# Mutating a nanobody against a DUF86 domain-containing protein

The target is a DUF86 domain-containing protein from Methylocystaceae: MRRKTPLAPVGHMLESAVLALSYVEGMSKDDFVADRRTRQAVVMNLLIIGEMAGRLARDHNEFCAKYPDAPWLKMTSMRNRIAHGYFELDLDIVWDTVNYSLPELIAFLEPIHKELLRQDSRC

The starting binder is a 125-residue nanobody: EVQLVESGGGLVEAGGSLRLSCVASGLELFLYNMAWFRQVPGQEREFVSHIRAAGGRTYYADSVKGRFTISRDNAKNAMYLQMNELKPDDTAVYYCAAVHVTVISSRGRQSDYFWGQGTQVTVSS

A model of the two together, with the target as the first chain:
């Protein structure tokens, strides 16, 4: 699969963030802790977000430099915590990421995605 | 400028079917939970159906469950309501509504929604 602009990875980050939010809607933290299937689905989407952020940094570093206020480090750190194979997944961090960090990420990326779509459609 | 434009309303005999469409501009619908509401003059707007931005989960008022089907096509920036087995009690103005996925449902108010202008559905007996 060929990725030539930041449009696709930004779009994938948004889609995965929306999915993770929808999976936990209506749950308490205790509900989330008790629901392995939902936890695994959420974690998969957080890993996708971190992978896309990594692709942006590698393939589109000039784009990332334009947005120094972006939560790239927070998302990379989240992925790294999740991907550690030695220890139990920190469910408090996952829960807080979905409920507090993902809305922030969506709000940040949404206008950027809209601008990237405008640029892509000008041809 | 954000716009939601409904279409597909009209006059239909009881037992008939209609398909409503809602097309959005100024919004990327995949970031929005979408809903249909309806209103009879002199009454408050009544919830009809809801579809999540992602994951395909849908919800229906008991009065329409089994007869109405909500769907969305994010590529066309559109939402639909298939209405089958229509009854005179379904007569109302039907409104398309959208709310951003970051609005928490426990705190989400109808004032947080973007609304269409409405389309009239009239079901004759």
């Amino acid at each position: 699969m060929r990725r030539k602009t930041p449009l696709a990875p930004v779009g994938h980050m948004l889609e995965s963030a929306v999915l993770a939010l929808s999976y936990v809607e209506g749950m308490s933290k205790d509900d989330f802790v008790a629901d392995r299937r939902t936890r695994q689905a959420v974690v998969m989407n957080l890993l996708i977000i971190g992978e896309m952020a990594g692709r942006l940094a590698r393939d589109h570093n000039e784009f990332c430099a334009k947005y120094p206020d972006a939560p790239w480090l927070k998302m990379t750190s989240m992925r790294n915590r999740i991907a550690h194979g030695y220890f139990e997944l920190d469910l408090d961090i996952v829960w807080d990421t979905v409920n507090y960090s993902l809305p922030e990420l969506i709000a940040f990326l949404e206008p950027i995605h809209k601008e990237l779509l405008r640029q892509d459609s000008r041809c | 400028e954000v716009q939601l434009v409904e279409s597909g309303g009209g006059l239909v005999e009881a037992g008939g079917s209609l398909r409503l469409s809602c097309v959005a501009s100024g919004l990327e619908l995949f970031l929005y939970n979408m809903a249909w509401f309806r209103q009879v003059p002199g009454q408050e707007r009544e919830f009809v159906s809801h579809i999540r931005a992602a994951g395909g989960r849908t919800y229906y008022a008991d009065s329409v469950k089994g007869r109405f089907t909500i769907s969305r096509d994010n590529a066309k920036n559109a939402m639909y309501l298939q209405m089958n087995e229509l009854k005179p009690d379904d007569t109302a103005v039907y409104y398309c509504a959208a709310v951003h996925v970051t609005v928490i449902s426990s705190r989400g108010r109808q004032s947080d929604y973007f609304w269409g202008q409405g389309t009239q559905v009239t079901v004759s007996s």

Residues are numbered sequentially along each chain, without an antibody numbering scheme. Every structure and outcome here comes from prediction, and no binding was measured.

The site is mostly helical and spans two stretches of the target, roughly L14 to E25 and N99 to L117. At the start, the nanobody's CDR1 lies against the target's L14, E15, E110 and H113, CDR2 meets L19 and E25, and CDR3 reaches V18, P103, I106 and E110. Each variant is made from the best design so far, the incumbent, and compared with it. All mutations are in the binder.

## G26N/Y32L

G26N/Y32L gives a large predicted loss. Both CDR1 residues only graze the target beforehand, G26 at K114 and Y32 at E110, yet the variant cannot be placed reliably. Such light contacts don't explain the result, and a change in loop shape is one possibility.

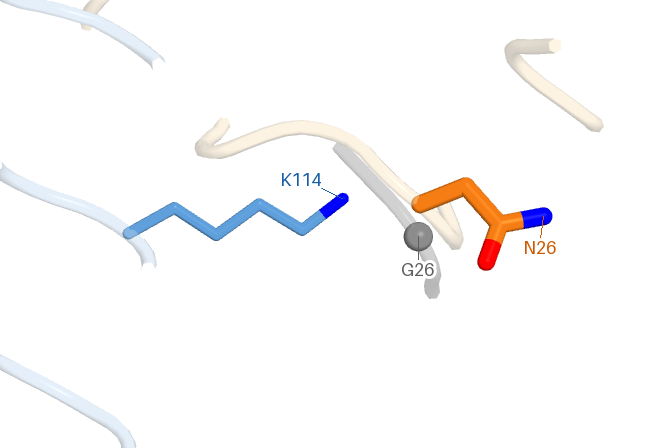
G26N near the target's K114, with the old side chain in gray, the new one in orange and target residues in blue. Here and below, any dashes link polar atoms that lie close in one sampled model; the text goes by what most predictions agree on, which may be fewer bonds.

## R52Q

R52Q brings a large predicted gain and becomes the incumbent. In CDR2, arginine formed a salt bridge with the target's E25. Glutamine hydrogen-bonds to E25 instead, and also rests against the target's S22 and bonds to its backbone. The binder's A54 picks up the target's V18. In this version of the loop, the shorter, neutral amide seems to allow a closer fit against the helix.

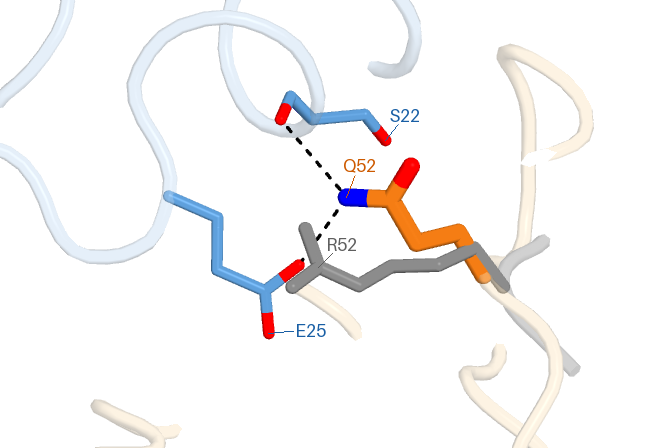
R52Q with the target's S22 and E25.

## Q52R/G55I

Q52R/G55I is a large predicted loss. I55 reaches the target's S22 and Y23, where glycine merely brushed L19. However, R52 returns to its E25 salt bridge, and the hydrogen bonds from binder positions 52 and 54 to the target's S22 disappear. The new packing may not make up for them.

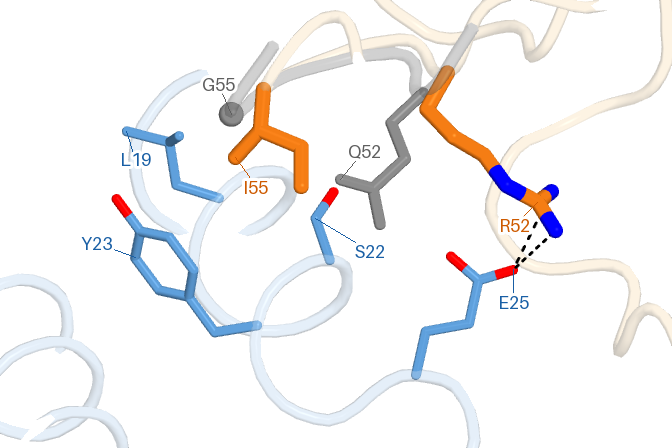
Q52R/G55I with the target's L19, S22, Y23 and E25.

## F30L/S105T

A predicted loss follows F30L/S105T. The F30 ring in CDR1 covers the target's L14, E15 and H113, whereas the smaller leucine keeps only E15. In CDR3, S105 hydrogen-bonds to the target's E25, but threonine makes no lasting contact. Either change could be responsible.

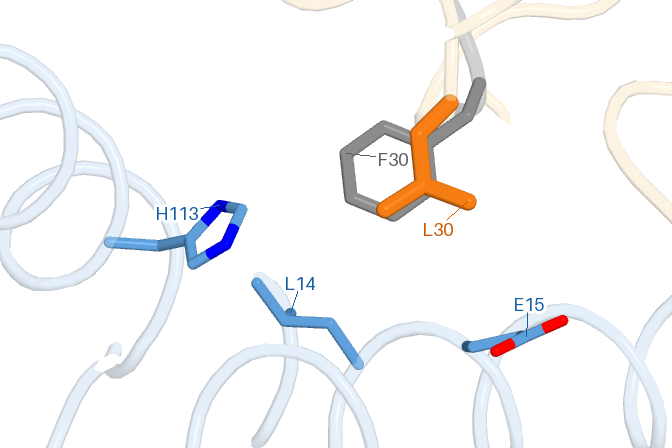
F30L with the target's L14, E15 and H113.

## A54G/G55L

A54G/G55L yields a predicted gain and is carried forward. A54 sat against the target's V18 and L19, with a backbone hydrogen bond to S22, and glycine only skims these residues. L55 takes over the backbone bond and lays its side chain on the target's S22 and Y23, while the binder's Q52 adds packing against E25. Moving the bulk one position along plausibly suits the helix, since leucine can cover part of a tyrosine ring.

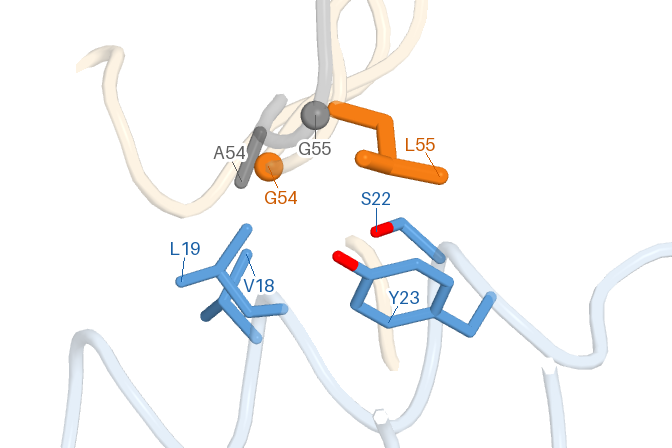
A54G/G55L with the target's V18, L19, S22 and Y23.

## F30V/N33L

With F30V/N33L, the predicted loss is large, and no dependable binding pose emerges. Valine is much smaller than the ring that lay on the target's L14 and E15. Leucine replaces a polar CDR1 residue at the fringe of the target's charged E25. Both are plausible causes.

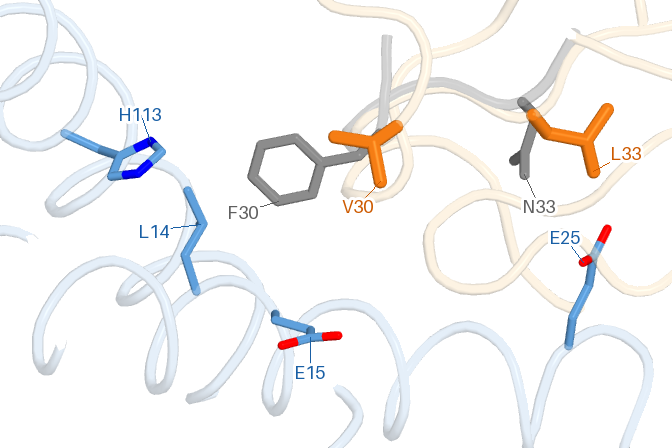
F30V/N33L with the target's L14, E15, E25 and H113.

## E28L/L55W

E28L/L55W also produces a large predicted loss. E28 in CDR1 hydrogen-bonds to the target's H113, which a leucine side chain cannot do, and L28 only brushes H113 and L117. W55 gives up the target's S22 and Y23 for glancing contact with E15 and L19. Tryptophan may be too bulky for the spot leucine occupies.

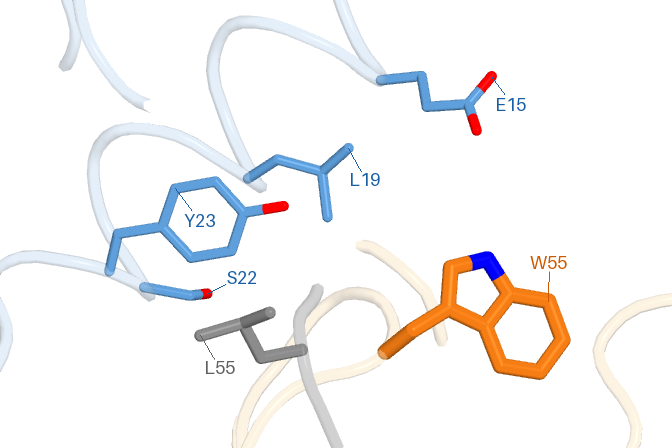
L55W with the target's E15, L19, S22 and Y23.

## G26S/G54F

The prediction for G26S/G54F is a large loss, with no trustworthy placement on the target. Both glycines made only light contact, G26 with the target's K114 and G54 with V18, L19 and S22. Added side chains could crowd the interface or restrict backbone shapes that glycine allows.

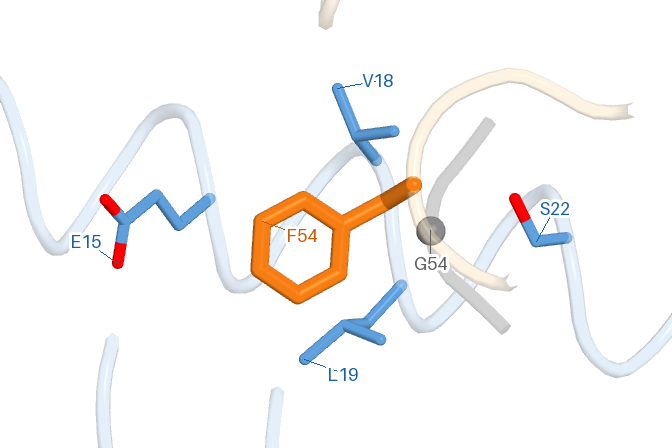
G54F with the target's E15, V18, L19 and S22.

## E28P/T102A

E28P/T102A results in a predicted loss. Proline drops the hydrogen bond to the target's H113 and only grazes E110. In CDR3, T102 spans the target's P103 and I106, while alanine reaches P103 alone. The binder's L55 also stops packing against the target's S22, so contact thins in all three loops.

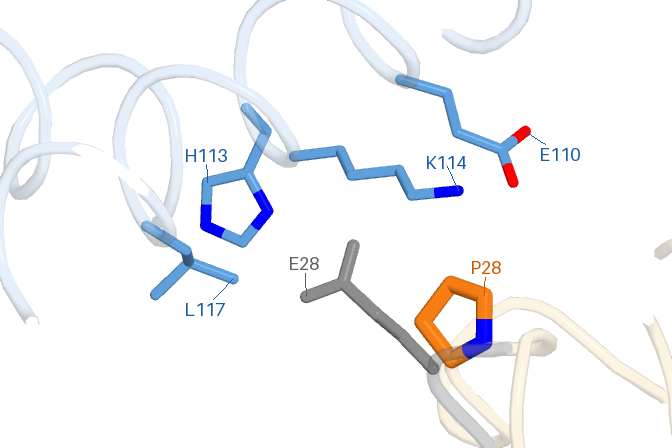
E28P with the target's E110, H113, K114 and L117.

## Q52R/L55I

Q52R/L55I leaves the prediction essentially unchanged, and the incumbent stays. R52 trades glutamine's contacts with the target's S22 for the E25 salt bridge. I55 no longer packs on S22 but keeps its backbone bond there and its contact with the target's Y23.

The same residues at 52 and 55 fared poorly alongside A54. With G54 they are tolerated, perhaps because glycine lets the loop stay bonded to the helix.

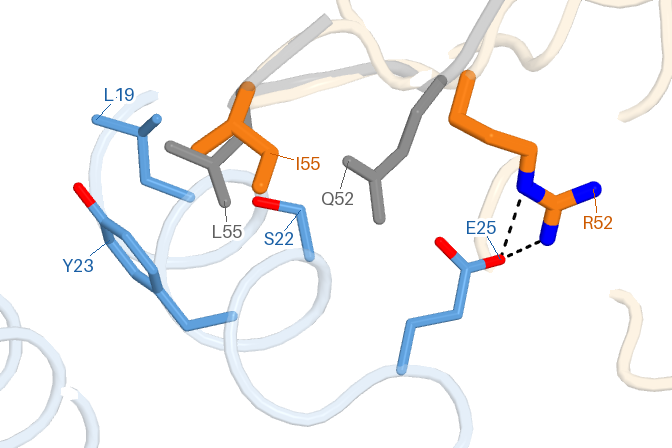
Q52R/L55I with the target's L19, S22, Y23 and E25.

## L31R/Y32V

L31R/Y32V leads to a large predicted loss and leaves the binder's position uncertain. L31 in CDR1 leaned on the target's E110, which Y32 touched lightly. Arginine might seem a natural partner for that glutamate, but any attraction fails to rescue this pair. Leucine's fit or an aromatic ring at 32 may matter more.

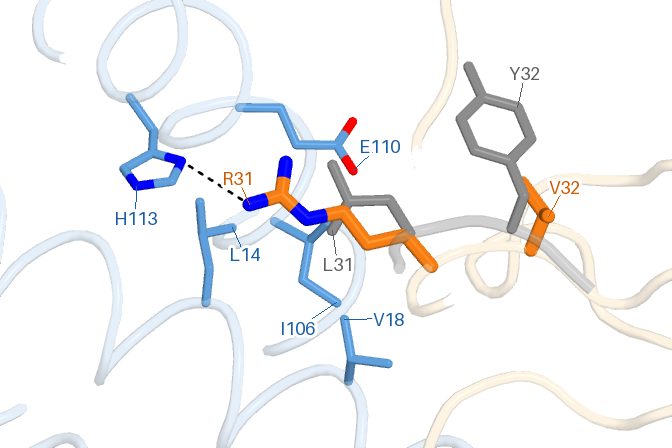
L31R/Y32V with the target's L14, V18, I106, E110 and H113.

## I104R/G108Y

I104R/G108Y delivers a predicted gain and takes over as the incumbent. Neither CDR3 position held a consistent contact before. Now R104 hydrogen-bonds to the target's N99, and Y108 brushes E25. Arginine's long, polar side chain offers what isoleucine could not, though neither mutation is tested alone.

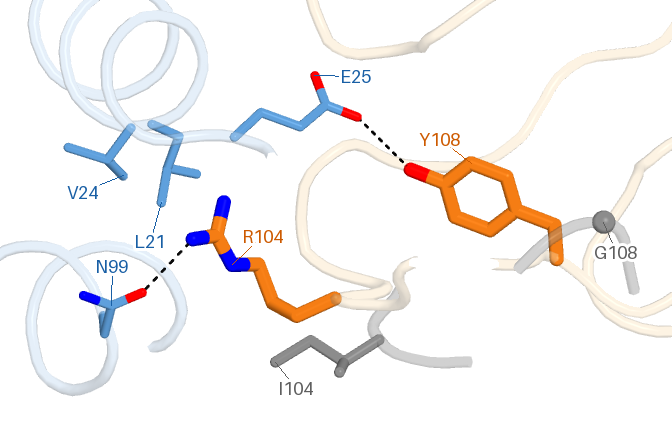
I104R/G108Y with the target's L21, V24, E25 and N99.

## L31V/G54L

For L31V/G54L, the predicted loss is large. V31 contacts the target's L14 in place of E110. L54 presses on the target's E15, V18 and L19 more fully than glycine did, but the binder's L55 loses its backbone bond to S22. Bulk at 54 may push the loop out of position.

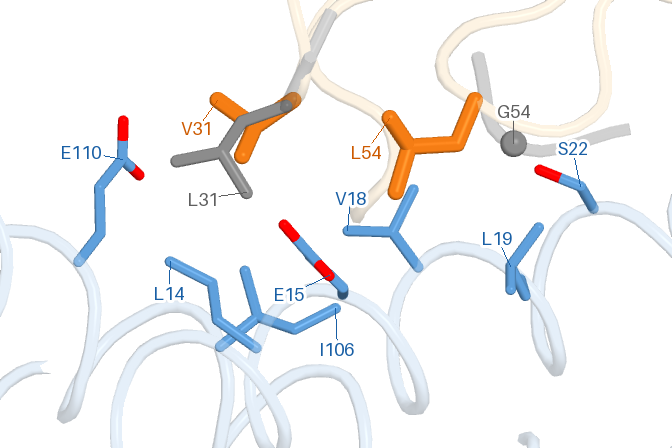
L31V/G54L with the target's L14, E15, V18, L19, S22, I106 and E110.

## L31V/G54R

L31V/G54R likewise shows a large predicted loss. V31 touches the target's L14 and E110, and R54 lies across E15, V18 and L19, forming a salt bridge with E15. Even so, L55 again loses its bond to the target's S22, and both E28 and F30 leave the target's H113. The new charge pair appears to come with a poorer overall fit.

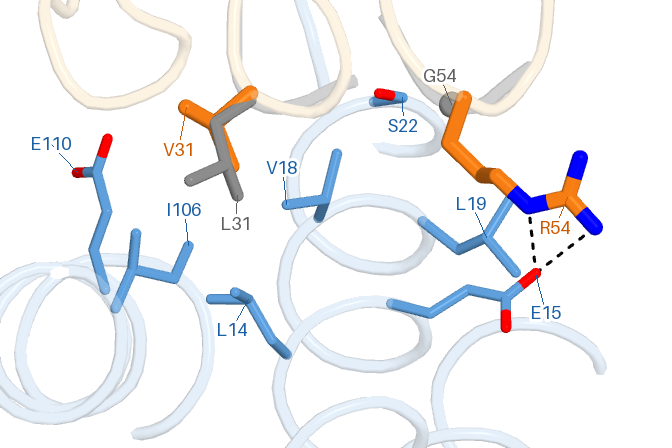
L31V/G54R with the target's L14, E15, V18, L19, S22, I106 and E110.

## Q52R/V101A

Q52R/V101A makes little predicted difference and is not kept. R52 retains only a salt bridge to the target's E25. In CDR3, alanine gives up valine's hydrophobic contact with the target's V18 and L21, and the binder's F30 slips off H113. CDR2 may compensate, as A53 gains a backbone bond to the target's S22 and L55 reaches L19.

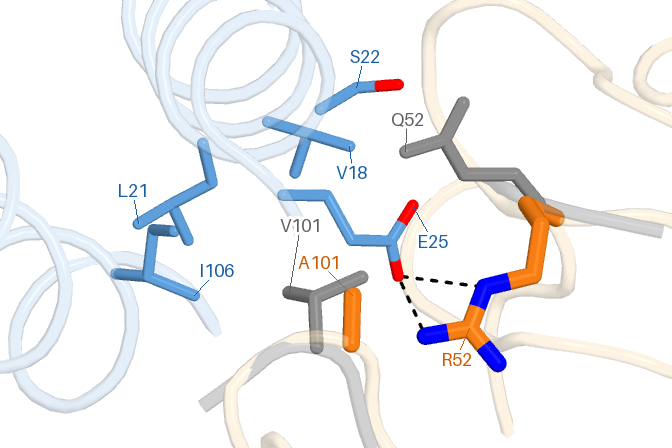
Q52R/V101A with the target's V18, L21, S22, E25 and I106.

## F30T/G54R

F30T/G54R comes out as a large predicted loss. Threonine abandons the target's L14, E15 and H113 and only skims V18. R54 again covers the target's E15, V18 and L19, and L55 gains L19. Meanwhile, hydrogen bonds vanish from the binder's G26 to K114, E28 to H113 and L55 to S22, suggesting that both loops have shifted.

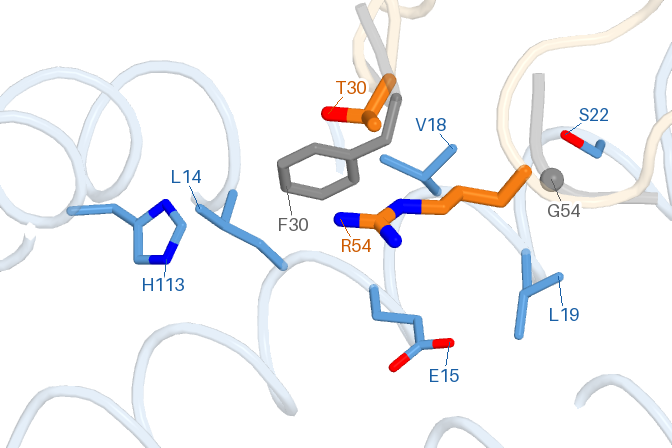
F30T/G54R with the target's L14, E15, V18, L19, S22 and H113.

## Y32H/R104K

Y32H/R104K is about neutral in the prediction, so the incumbent holds. H32 loses tyrosine's faint contact with the target's E110. K104 only grazes the target's N99 and P103, without arginine's hydrogen bond, while the binder's E28 gains contact with K114. The bond to N99 therefore looks dispensable here.

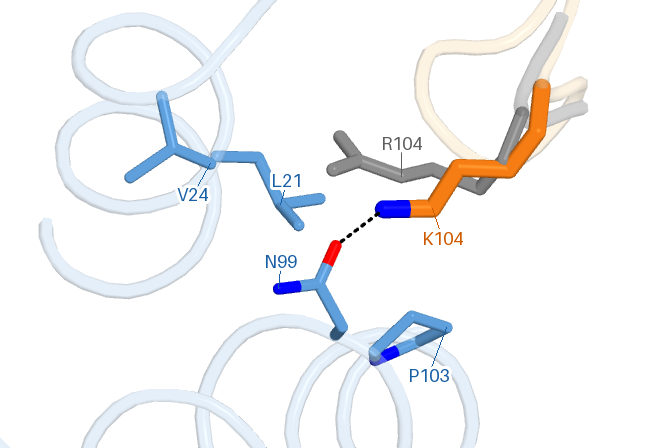
R104K with the target's L21, V24, N99 and P103.

## The resulting design

The best design carries R52Q/A54G/G55L/I104R/G108Y. It shows a large predicted gain over the start, with a confidently modelled interface.

Its sequence is: EVQLVESGGGLVEAGGSLRLSCVASGLELFLYNMAWFRQVPGQEREFVSHIQAGLGRTYYADSVKGRFTISRDNAKNAMYLQMNELKPDDTAVYYCAAVHVTVRSSRYRQSDYFWGQGTQVTVSS

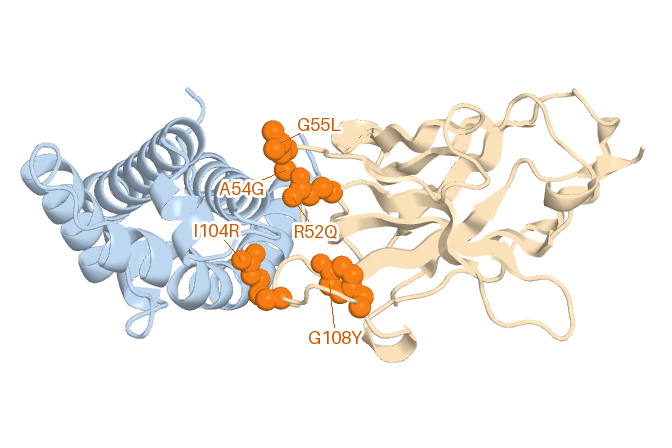
The whole final complex, with the target in pale blue, the binder in pale orange and side chains that differ from the start as orange spheres.

## What this target wants

In CDR2, the predictions favor a loop hydrogen-bonded to the target's S22. That means glycine at 54 and a medium-sized aliphatic residue at 55, such as leucine, to cover the target's Y23. Glutamine at 52 links the target's S22 and E25 and is the only mutation with a predicted gain of its own, although arginine is tolerated in variants with G54.

In CDR1, they favor the starting residues: G26 beside the target's K114, an acceptor such as E28 for H113, the F30 ring across L14, E15 and H113, and L31 against E110. Position 32 accepts tyrosine or histidine. These preferences come from paired mutations, so individual contributions remain uncertain.

In CDR3, the favored design has H100 bonding to the target's E110, V101 on V18 and L21, and T102 on P103 and I106, though V101 appears replaceable. A long, basic residue at 104, near the target's N99, does well together with Y108.

The predictions argue against large side chains at 54, tryptophan at 55, smaller residues at 30 and aliphatic ones at 32. An extra salt bridge or more packing is no improvement here when it leaves CDR2 without its hydrogen bonds to the target's S22.